# Mutations in a minibinder against ribosomal protein eL31

The target was the archaeal large ribosomal subunit protein eL31.

Target sequence: MERVYTVPLGRAWNAQGYRRSEKAMTLLKEFTKRHMKPTEIVIDTAVNEAIWARGIYKPPRKIRVKMTRDGEGVVTVTMAEGEG

Starting binder sequence: SLLGQILRIQAQMEAIAESGDRSRAARDRFFDLAEALQARVMDVMDETGQATERNQDRLAQLIMNILDTGMEPDNVRGVNSDILDLTHEAMAAQ

Predicted structure:
């Protein structure tokens, strides 16, 4: 099963500055749990790089991702904005 | 109904935008509503067999657009209209 989502991450900016990118990653994982009901979440390197691209203080306020759930319930989160 | 839920979510987003409340709590509620809206329109697309990659990309872009409105009321209403058009298109394709 595959889903494309725009995940709002703006709430991460409520955190103390040095924790914002960590909070953004947490928000992404929480969104994934709510909508995909995974047994395990695997964040692709590209998604991780996108969230930390500007350091720990400046996560994106939103991110477009693809979530792929396998037969075991493992959800892999990848970037959706690639060229087709 | 899913359509009824979508309309209620959109009305709440528009009410926040019209209120002028730009507190952290209002902004965070707007984000939560956008997430719920995305989920309910996806549910419509699933039920109608219209959750194609193209339609999912269209929905994701519209949600990105509504998050980029800065909660400006006319822009929120405009993007919500586009999201509702996508929803009706999915329902009509059945």
């Amino acid at each position: 099963m595959e889903r494309v989502y725009t995940v709002p991450l703006g709430r991460a900016w409520n955190a103390q500055g040095y924790r914002r990118s960590e909070k953004a990653m947490t928000l992404l994982k929480e969104f994934t749990k709510r909508h995909m009901k995974p047994t395990e979440i695997v964040i692709d390197t590209a998604v991780n790089e996108a969230i930390w691209a500007r350091g720990i203080y400046k996560p994106p306020r939103k991110i477009r991702v693809k979530m792929t759930r396998d037969g075991e319930g493992v959800v892999t989160v990848t970037m959706a904005e690639g060229e087709g | 109904s899913l359509l009824g839920q979508i309309l209620r979510i959109q009305a709440q987003m528009e009410a926040i935008a019209e209120s002028g409340d730009r507190s952290r709590a209002a902004r965070d509620r707007f984000f939560d509503l956008a997430e719920a809206l995305q989920a309910r329109v996806m549910d419509v697309m699933d039920e109608t067999g219209q959750a194609t990659e193209r339609n999912q990309d269209r929905l994701a872009q519209l949600i990105m657009n509504i998050l980029d409105t800065g909660m400006e009321p006319d822009n929120v209403r405009g993007v919500n209209s586009d999201i509702l058009d996508l929803t009706h298109e999915a329902m009509a394709a059945q």

All structures and binding effects described here were predicted by computation, and none was measured experimentally.

## Round 1: D28L

Leucine replaced D28 on binder helix 2. The aspartate lay against target R11, formed a salt bridge and a backbone hydrogen bond with it, and hydrogen-bonded to target N14.

Predicted binding was far weaker, so the starting design remained the current lead. L28 still touched R11 but made none of the polar contacts, which a hydrocarbon side chain is poorly suited to support. Their loss probably contributed.

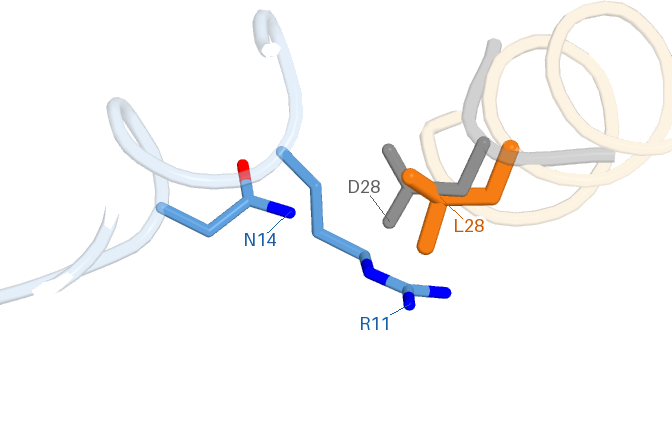
D28L beside target R11 and N14, with the old side chain in gray, the new one in orange and target residues in blue. Dashes in these pictures mark polar contacts in a single prediction; some don't hold up in repeat predictions, and the text doesn't count them.

## Round 2: D28E

The same aspartate, partner to target R11 and N14, became glutamate, keeping its charge and gaining a methylene group.

This variant ranked far worse than the current lead. E28 made the same kinds of contacts, so these do not explain the drop. The site may need the short reach of aspartate as well as its charge.

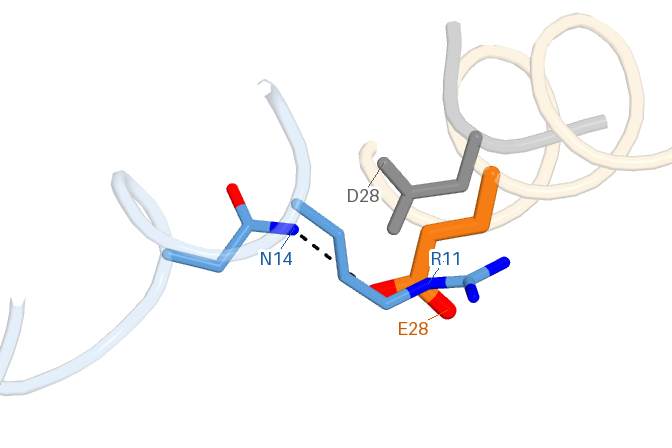
D28E with target R11 and N14.

## Round 3: D28Y and Q38W

Two aromatic residues entered helix 2. Tyrosine replaced D28 beside target R11 and N14, and tryptophan replaced Q38, which rested on target Y5 and hydrogen-bonded to the backbone of target T6.

Predicted affinity fell steeply. The binder could not be placed reliably on the target, leaving its new contacts unknown. Added bulk and lost polar bonds are plausible causes, but this round could not separate the two mutations.

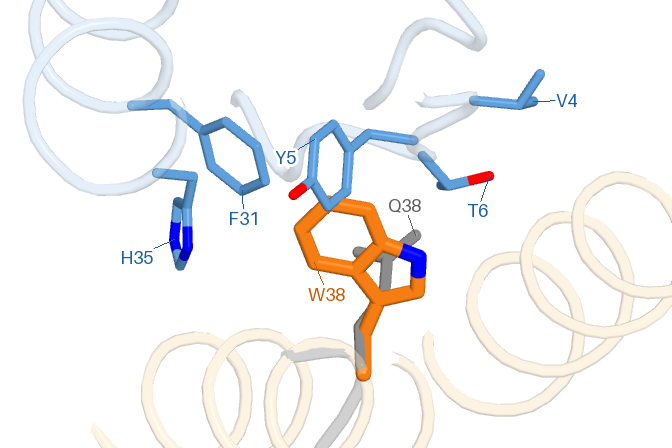
Q38W, with the variant laid onto the earlier design's pose, near target Y5, T6, F31 and H35.

## Round 4: Q38Y

Binder Q38, with its contacts to target Y5 and T6, was next changed alone, to tyrosine.

The design ranked far worse, and no dependable binding arrangement emerged. A glutamine amide can pair with the exposed backbone of a strand, and a rigid ring probably could not do so in the same space.

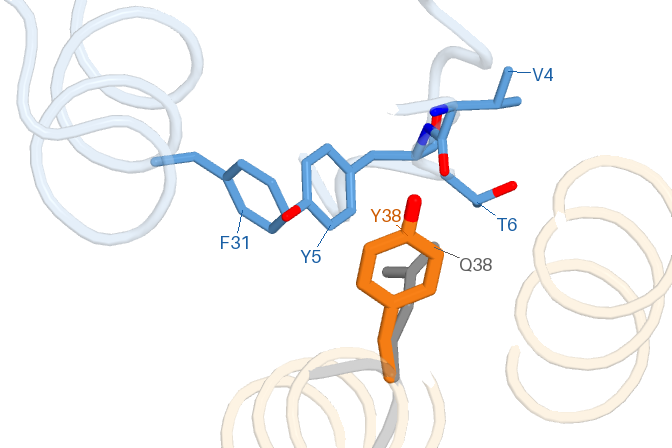
Q38Y, overlaid on the earlier design's pose, near target V4, Y5, T6 and F31.

## Round 5: Q56M

On binder helix 3, Q56 touched target R3 and V4 and hydrogen-bonded to the V4 backbone. It became methionine, which is similar in length but nonpolar.

Predicted binding was essentially unchanged, and the mutation was not kept. M56 touched both residues without the hydrogen bond, suggesting that the bond was dispensable or that nonpolar contact made up for it.

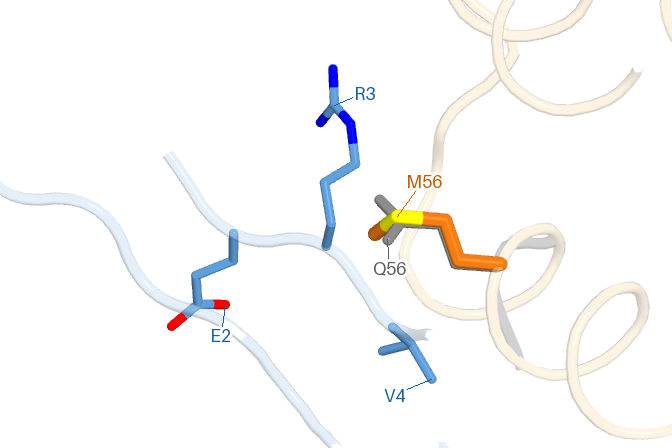
Q56M alongside target E2, R3 and V4.

## Round 6: A60L

Leucine replaced A60 on helix 3, where the alanine sat against target R64 and shared a backbone hydrogen bond with target T6.

A large fall in predicted affinity followed, and the binder's position became uncertain. Alanine probably let the helix approach the target's strands more closely than a branched side chain would allow.

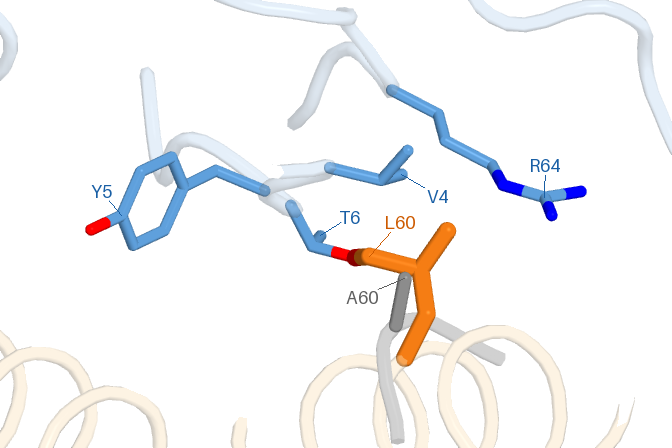
A60L among target V4, Y5, T6 and R64.

## Round 7: D57S

Binder D57, on helix 3, only grazed target V4 and R64. It was changed to the smaller, neutral serine.

The variant ranked better and became the current lead. S57 made equally marginal contact, so no new interaction explained the gain. One possibility is that aspartate was costly here, with its charge partly shielded from water and no firm partner.

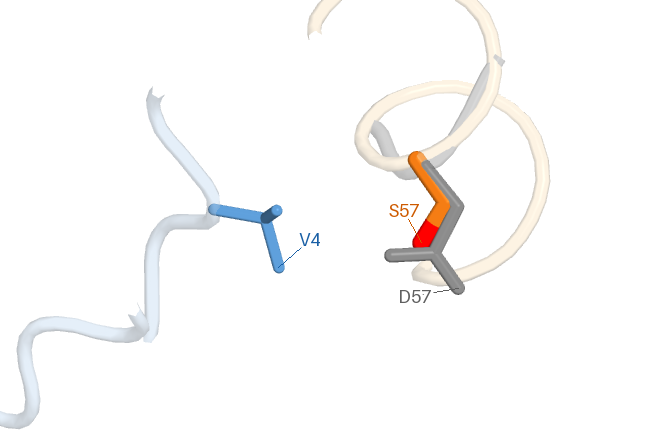
D57S near target V4.

## Round 8: M64A

With S57 in place, alanine replaced M64, a helix 3 residue lying across target T6 and K62.

Predicted affinity rose, and the mutation was carried forward. A64 kept the K62 contact and lost the one with T6, which does not itself explain an improvement. Alanine favors helices, and flexible methionine may have been costly to hold in position.

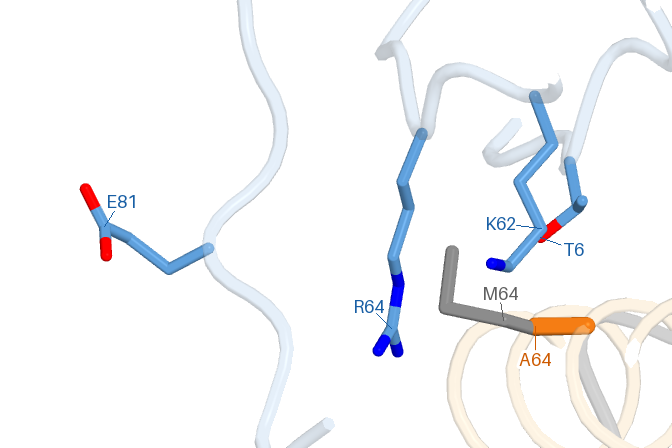
M64A with target T6, K62 and R64.

## Round 9: M42Q

M42 on binder helix 2 leaned against target R3. Glutamine exchanged its thioether for a polar amide.

Binding was predicted to be weaker, so methionine stayed. Q42 still reached R3, and the difference may lie in the quality of that contact: arginine has a hydrocarbon stem that suits a nonpolar neighbor.

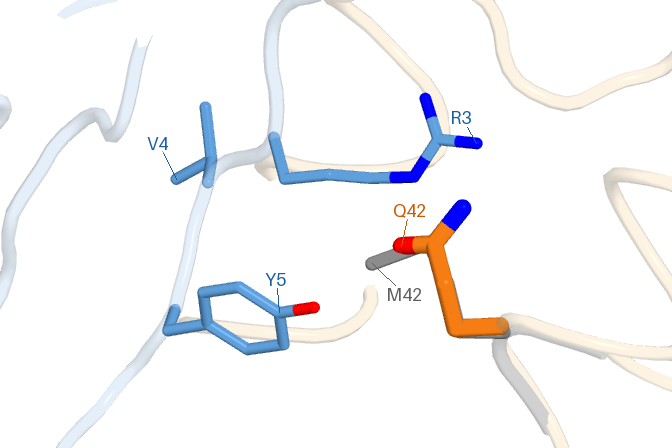
M42Q beside target R3, V4 and Y5.

## Round 10: F31D and I66L

Binder F31, which rested on target G10 from helix 2, became aspartate. On helix 3, I66 had no lasting target contact and became leucine.

The pair ranked better, and both joined the current lead. D31 touched target P8 and hydrogen-bonded to the G10 backbone, while L66 made no consistent contact. Elsewhere, binder R27 lost a hydrogen bond to target N14, and binder D28 lost its backbone bond to target R11. A carboxylate plausibly suits the accessible backbone of glycine, but neither mutation was tested alone, so the gain belongs to the pair.

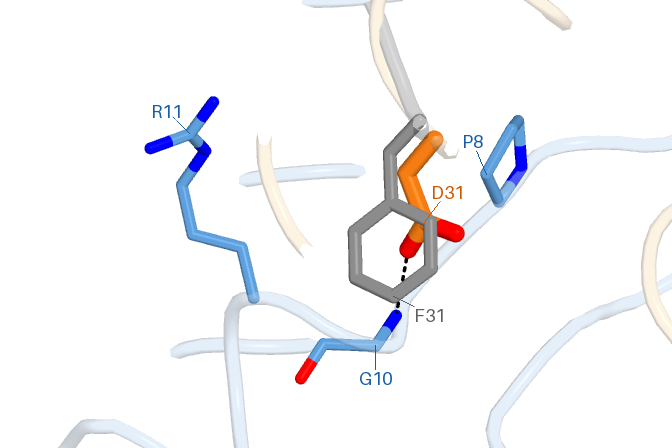
F31D next to target P8, G10 and R11.

## Round 11: L67Y

Tyrosine replaced L67, which nestled against target P8 and K62 from helix 3.

Predicted binding became much weaker. Y67 kept both contacts and added target T6. On helix 2, however, D31 lost its contacts with target P8 and G10, and D28 lost its hydrogen bond to target N14 while regaining the backbone bond to R11. The larger ring seems to have disturbed the seating of the neighboring helix.

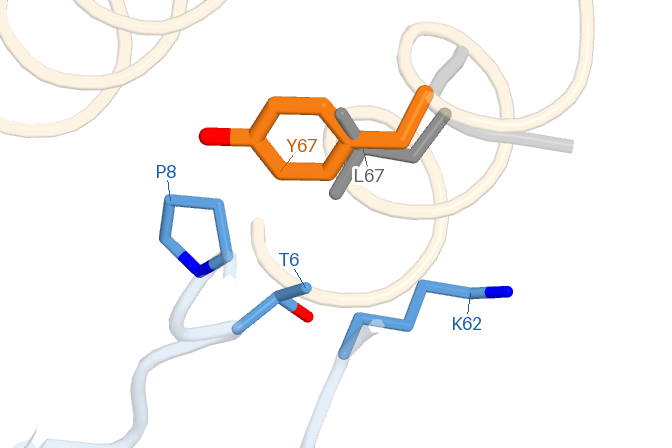
L67Y with target T6, P8 and K62.

## Round 12: R24T

R24 on binder helix 2 lay against target N14 and hydrogen-bonded to it. It was shortened to threonine.

The ranking hardly moved, and the current lead kept arginine. T24 only brushed N14, and the bond from binder D31 to target G10 disappeared too. Neither hydrogen bond appeared essential in this setting.

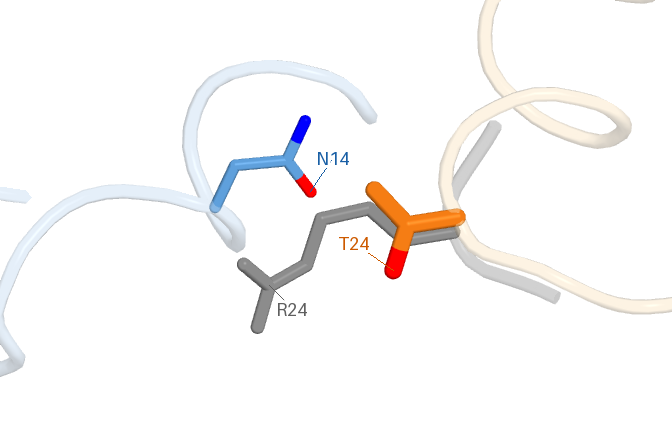
R24T near target N14.

## Round 13: D46E

Glutamate replaced D46, the helix 2 residue that formed a salt bridge with target R3.

Predicted affinity held about level, and D46 was retained. E46 preserved the bridge and also lay against R3. Unlike position 28, this site accepted either acid, perhaps because the partners had more room to adjust.

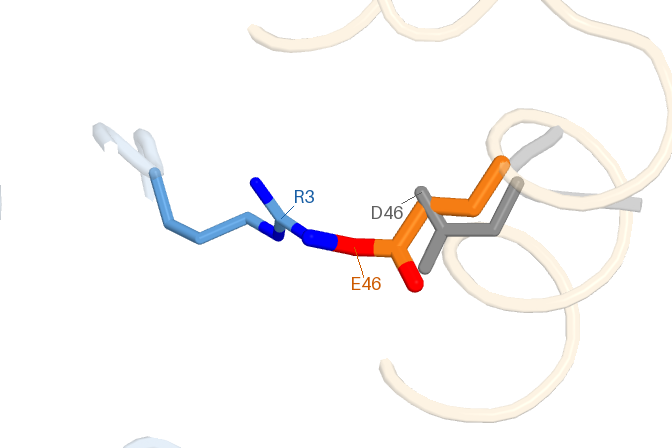
D46E with target R3.

## Round 14: A64Y

Binder A64, in contact with target K62, became the much larger tyrosine.

The two designs ranked about equally, so alanine stayed. Y64 touched target T6 and K62, while binder A60 gained contact with target V4 and binder D68 settled against K62. The position evidently had room for a ring, which argues against simple crowding as the reason alanine had outranked methionine.

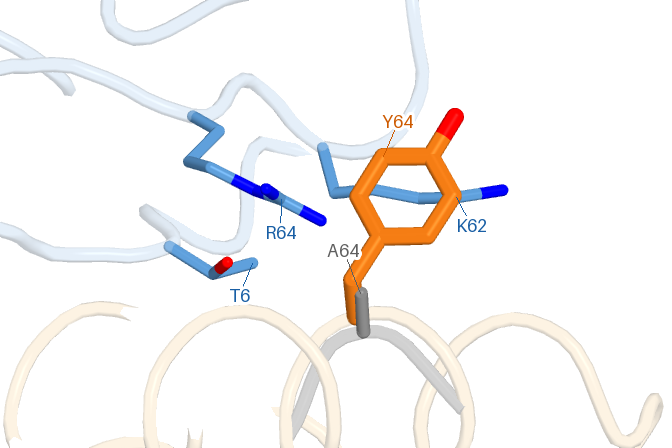
A64Y beside target T6, K62 and R64.

## Round 15: S57L

In the current lead, binder S57 now shared a backbone hydrogen bond with target R64. Leucine took its place.

Predicted binding stayed much the same, and serine was kept. L57 contacted target V4 instead. Binder A60 lost contact with target Y5, while binder E53 no longer sat close to the like-charged target E2. These changes may have offset one another.

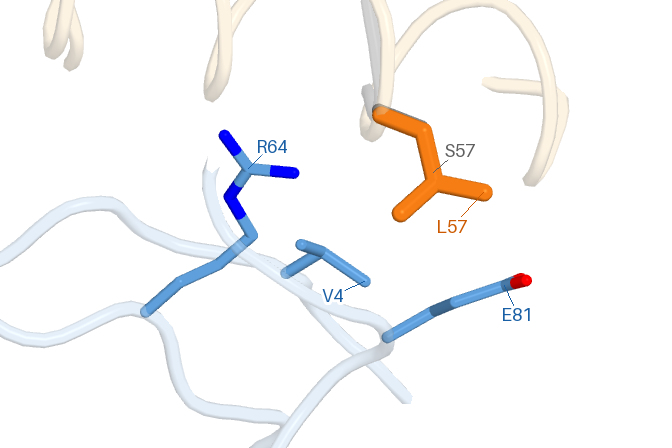
S57L near target V4, R64 and E81.

## Round 16: D68A

D68 on binder helix 3 formed a salt bridge with target K62. Mutation to alanine removed its carboxylate.

There was no appreciable change in predicted affinity, and the current lead stood. A68 scarcely reached K62. The bridge probably contributed little, as often happens when water competes for surface charges.

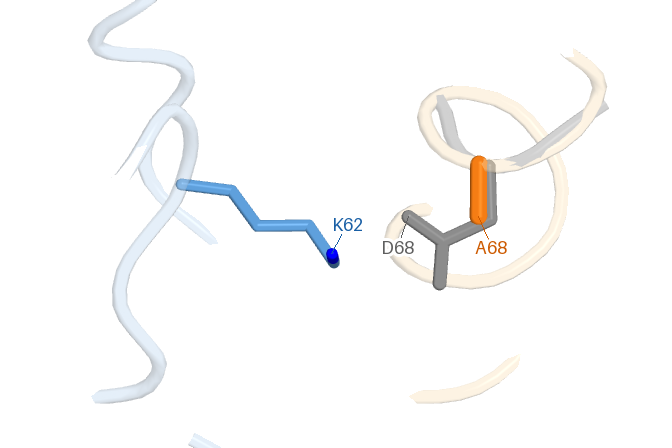
D68A with target K62.

## Round 17: S57R and N80L

Arginine replaced binder S57, with its backbone bond to target R64. Leucine replaced N80 on helix 4, which had no stable target contact.

The variant ranked level with the current lead, and neither mutation was adopted. R57 touched target V4 but put a positive charge near target R64 and K66, while L80 remained unengaged. Although the paired mutations could have masked each other, the result fits the idea that removing aspartate mattered more at position 57 than adding serine.

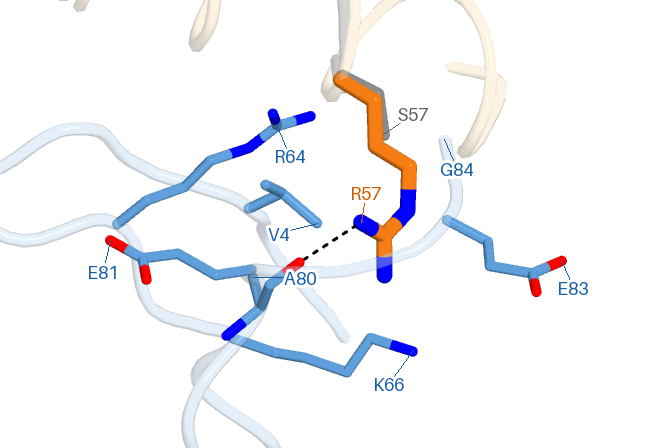
S57R among target residues including V4, R64 and K66.

## Round 18: E35I and I63R

E35 on binder helix 2 touched target F31 and H35, hydrogen-bonded to H35 and formed a salt bridge with target R34. It became isoleucine, while binder I63, resting on target T6 from helix 3, became arginine.

Predicted affinity fell sharply, and the complex could not be modelled with confidence. Isoleucine cannot supply glutamate's polar bonds, and arginine may have forced a charge into a tight space, but their separate effects are unknown.

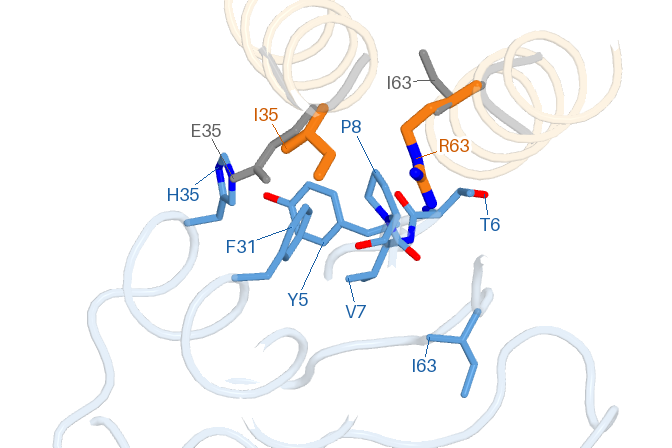
Binder mutations E35I and I63R, overlaid on the earlier design's pose, near target T6, P8, F31 and H35.

## The final design

The best design was the lead from round 10, carrying F31D, D57S, M64A and I66L. It ranked far better than the start, and its interface was predicted with confidence.

Final binder sequence: SLLGQILRIQAQMEAIAESGDRSRAARDRFDDLAEALQARVMDVMDETGQATERNQSRLAQLIANLLDTGMEPDNVRGVNSDILDLTHEAMAAQ

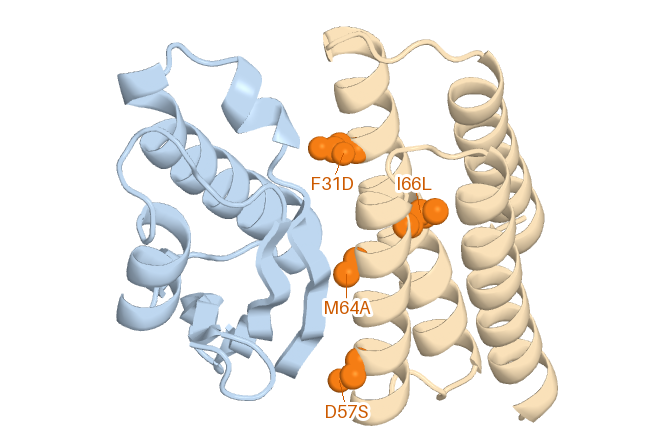
The final complex, with the target in pale blue, the binder in pale orange and side chains that differ from the start as orange spheres.

## What the target wants from a binder

The predictions favored a binder whose helices 2 and 3 met this basic surface with well-placed acids and closely fitted side chains. On helix 2, that meant aspartate at 28 for target R11 and N14, glutamine at 38 for the target T6 backbone, and methionine at 42 against target R3. Acids at 32, 35 and 46 paired with target R11, R34 and R3, respectively, though none of these charges was removed alone. Aspartate at 31 was favored together with leucine at 66.

On helix 3, the favored design had a small alanine at 60, isoleucine at 63 against target T6, and leucine at 67 against target P8 and K62. Binder positions 24, 56 and 68 tolerated the mutations tried, as did 57 and 64 once aspartate and methionine were gone.

The predictions argued against aromatic rings at binder positions 38 and 67, added bulk at 60, a polar amide at 42, the combination of E35I and I63R, and even a conservative replacement of D28. They appeared to reward a precise fit at these positions more than extra contacts elsewhere.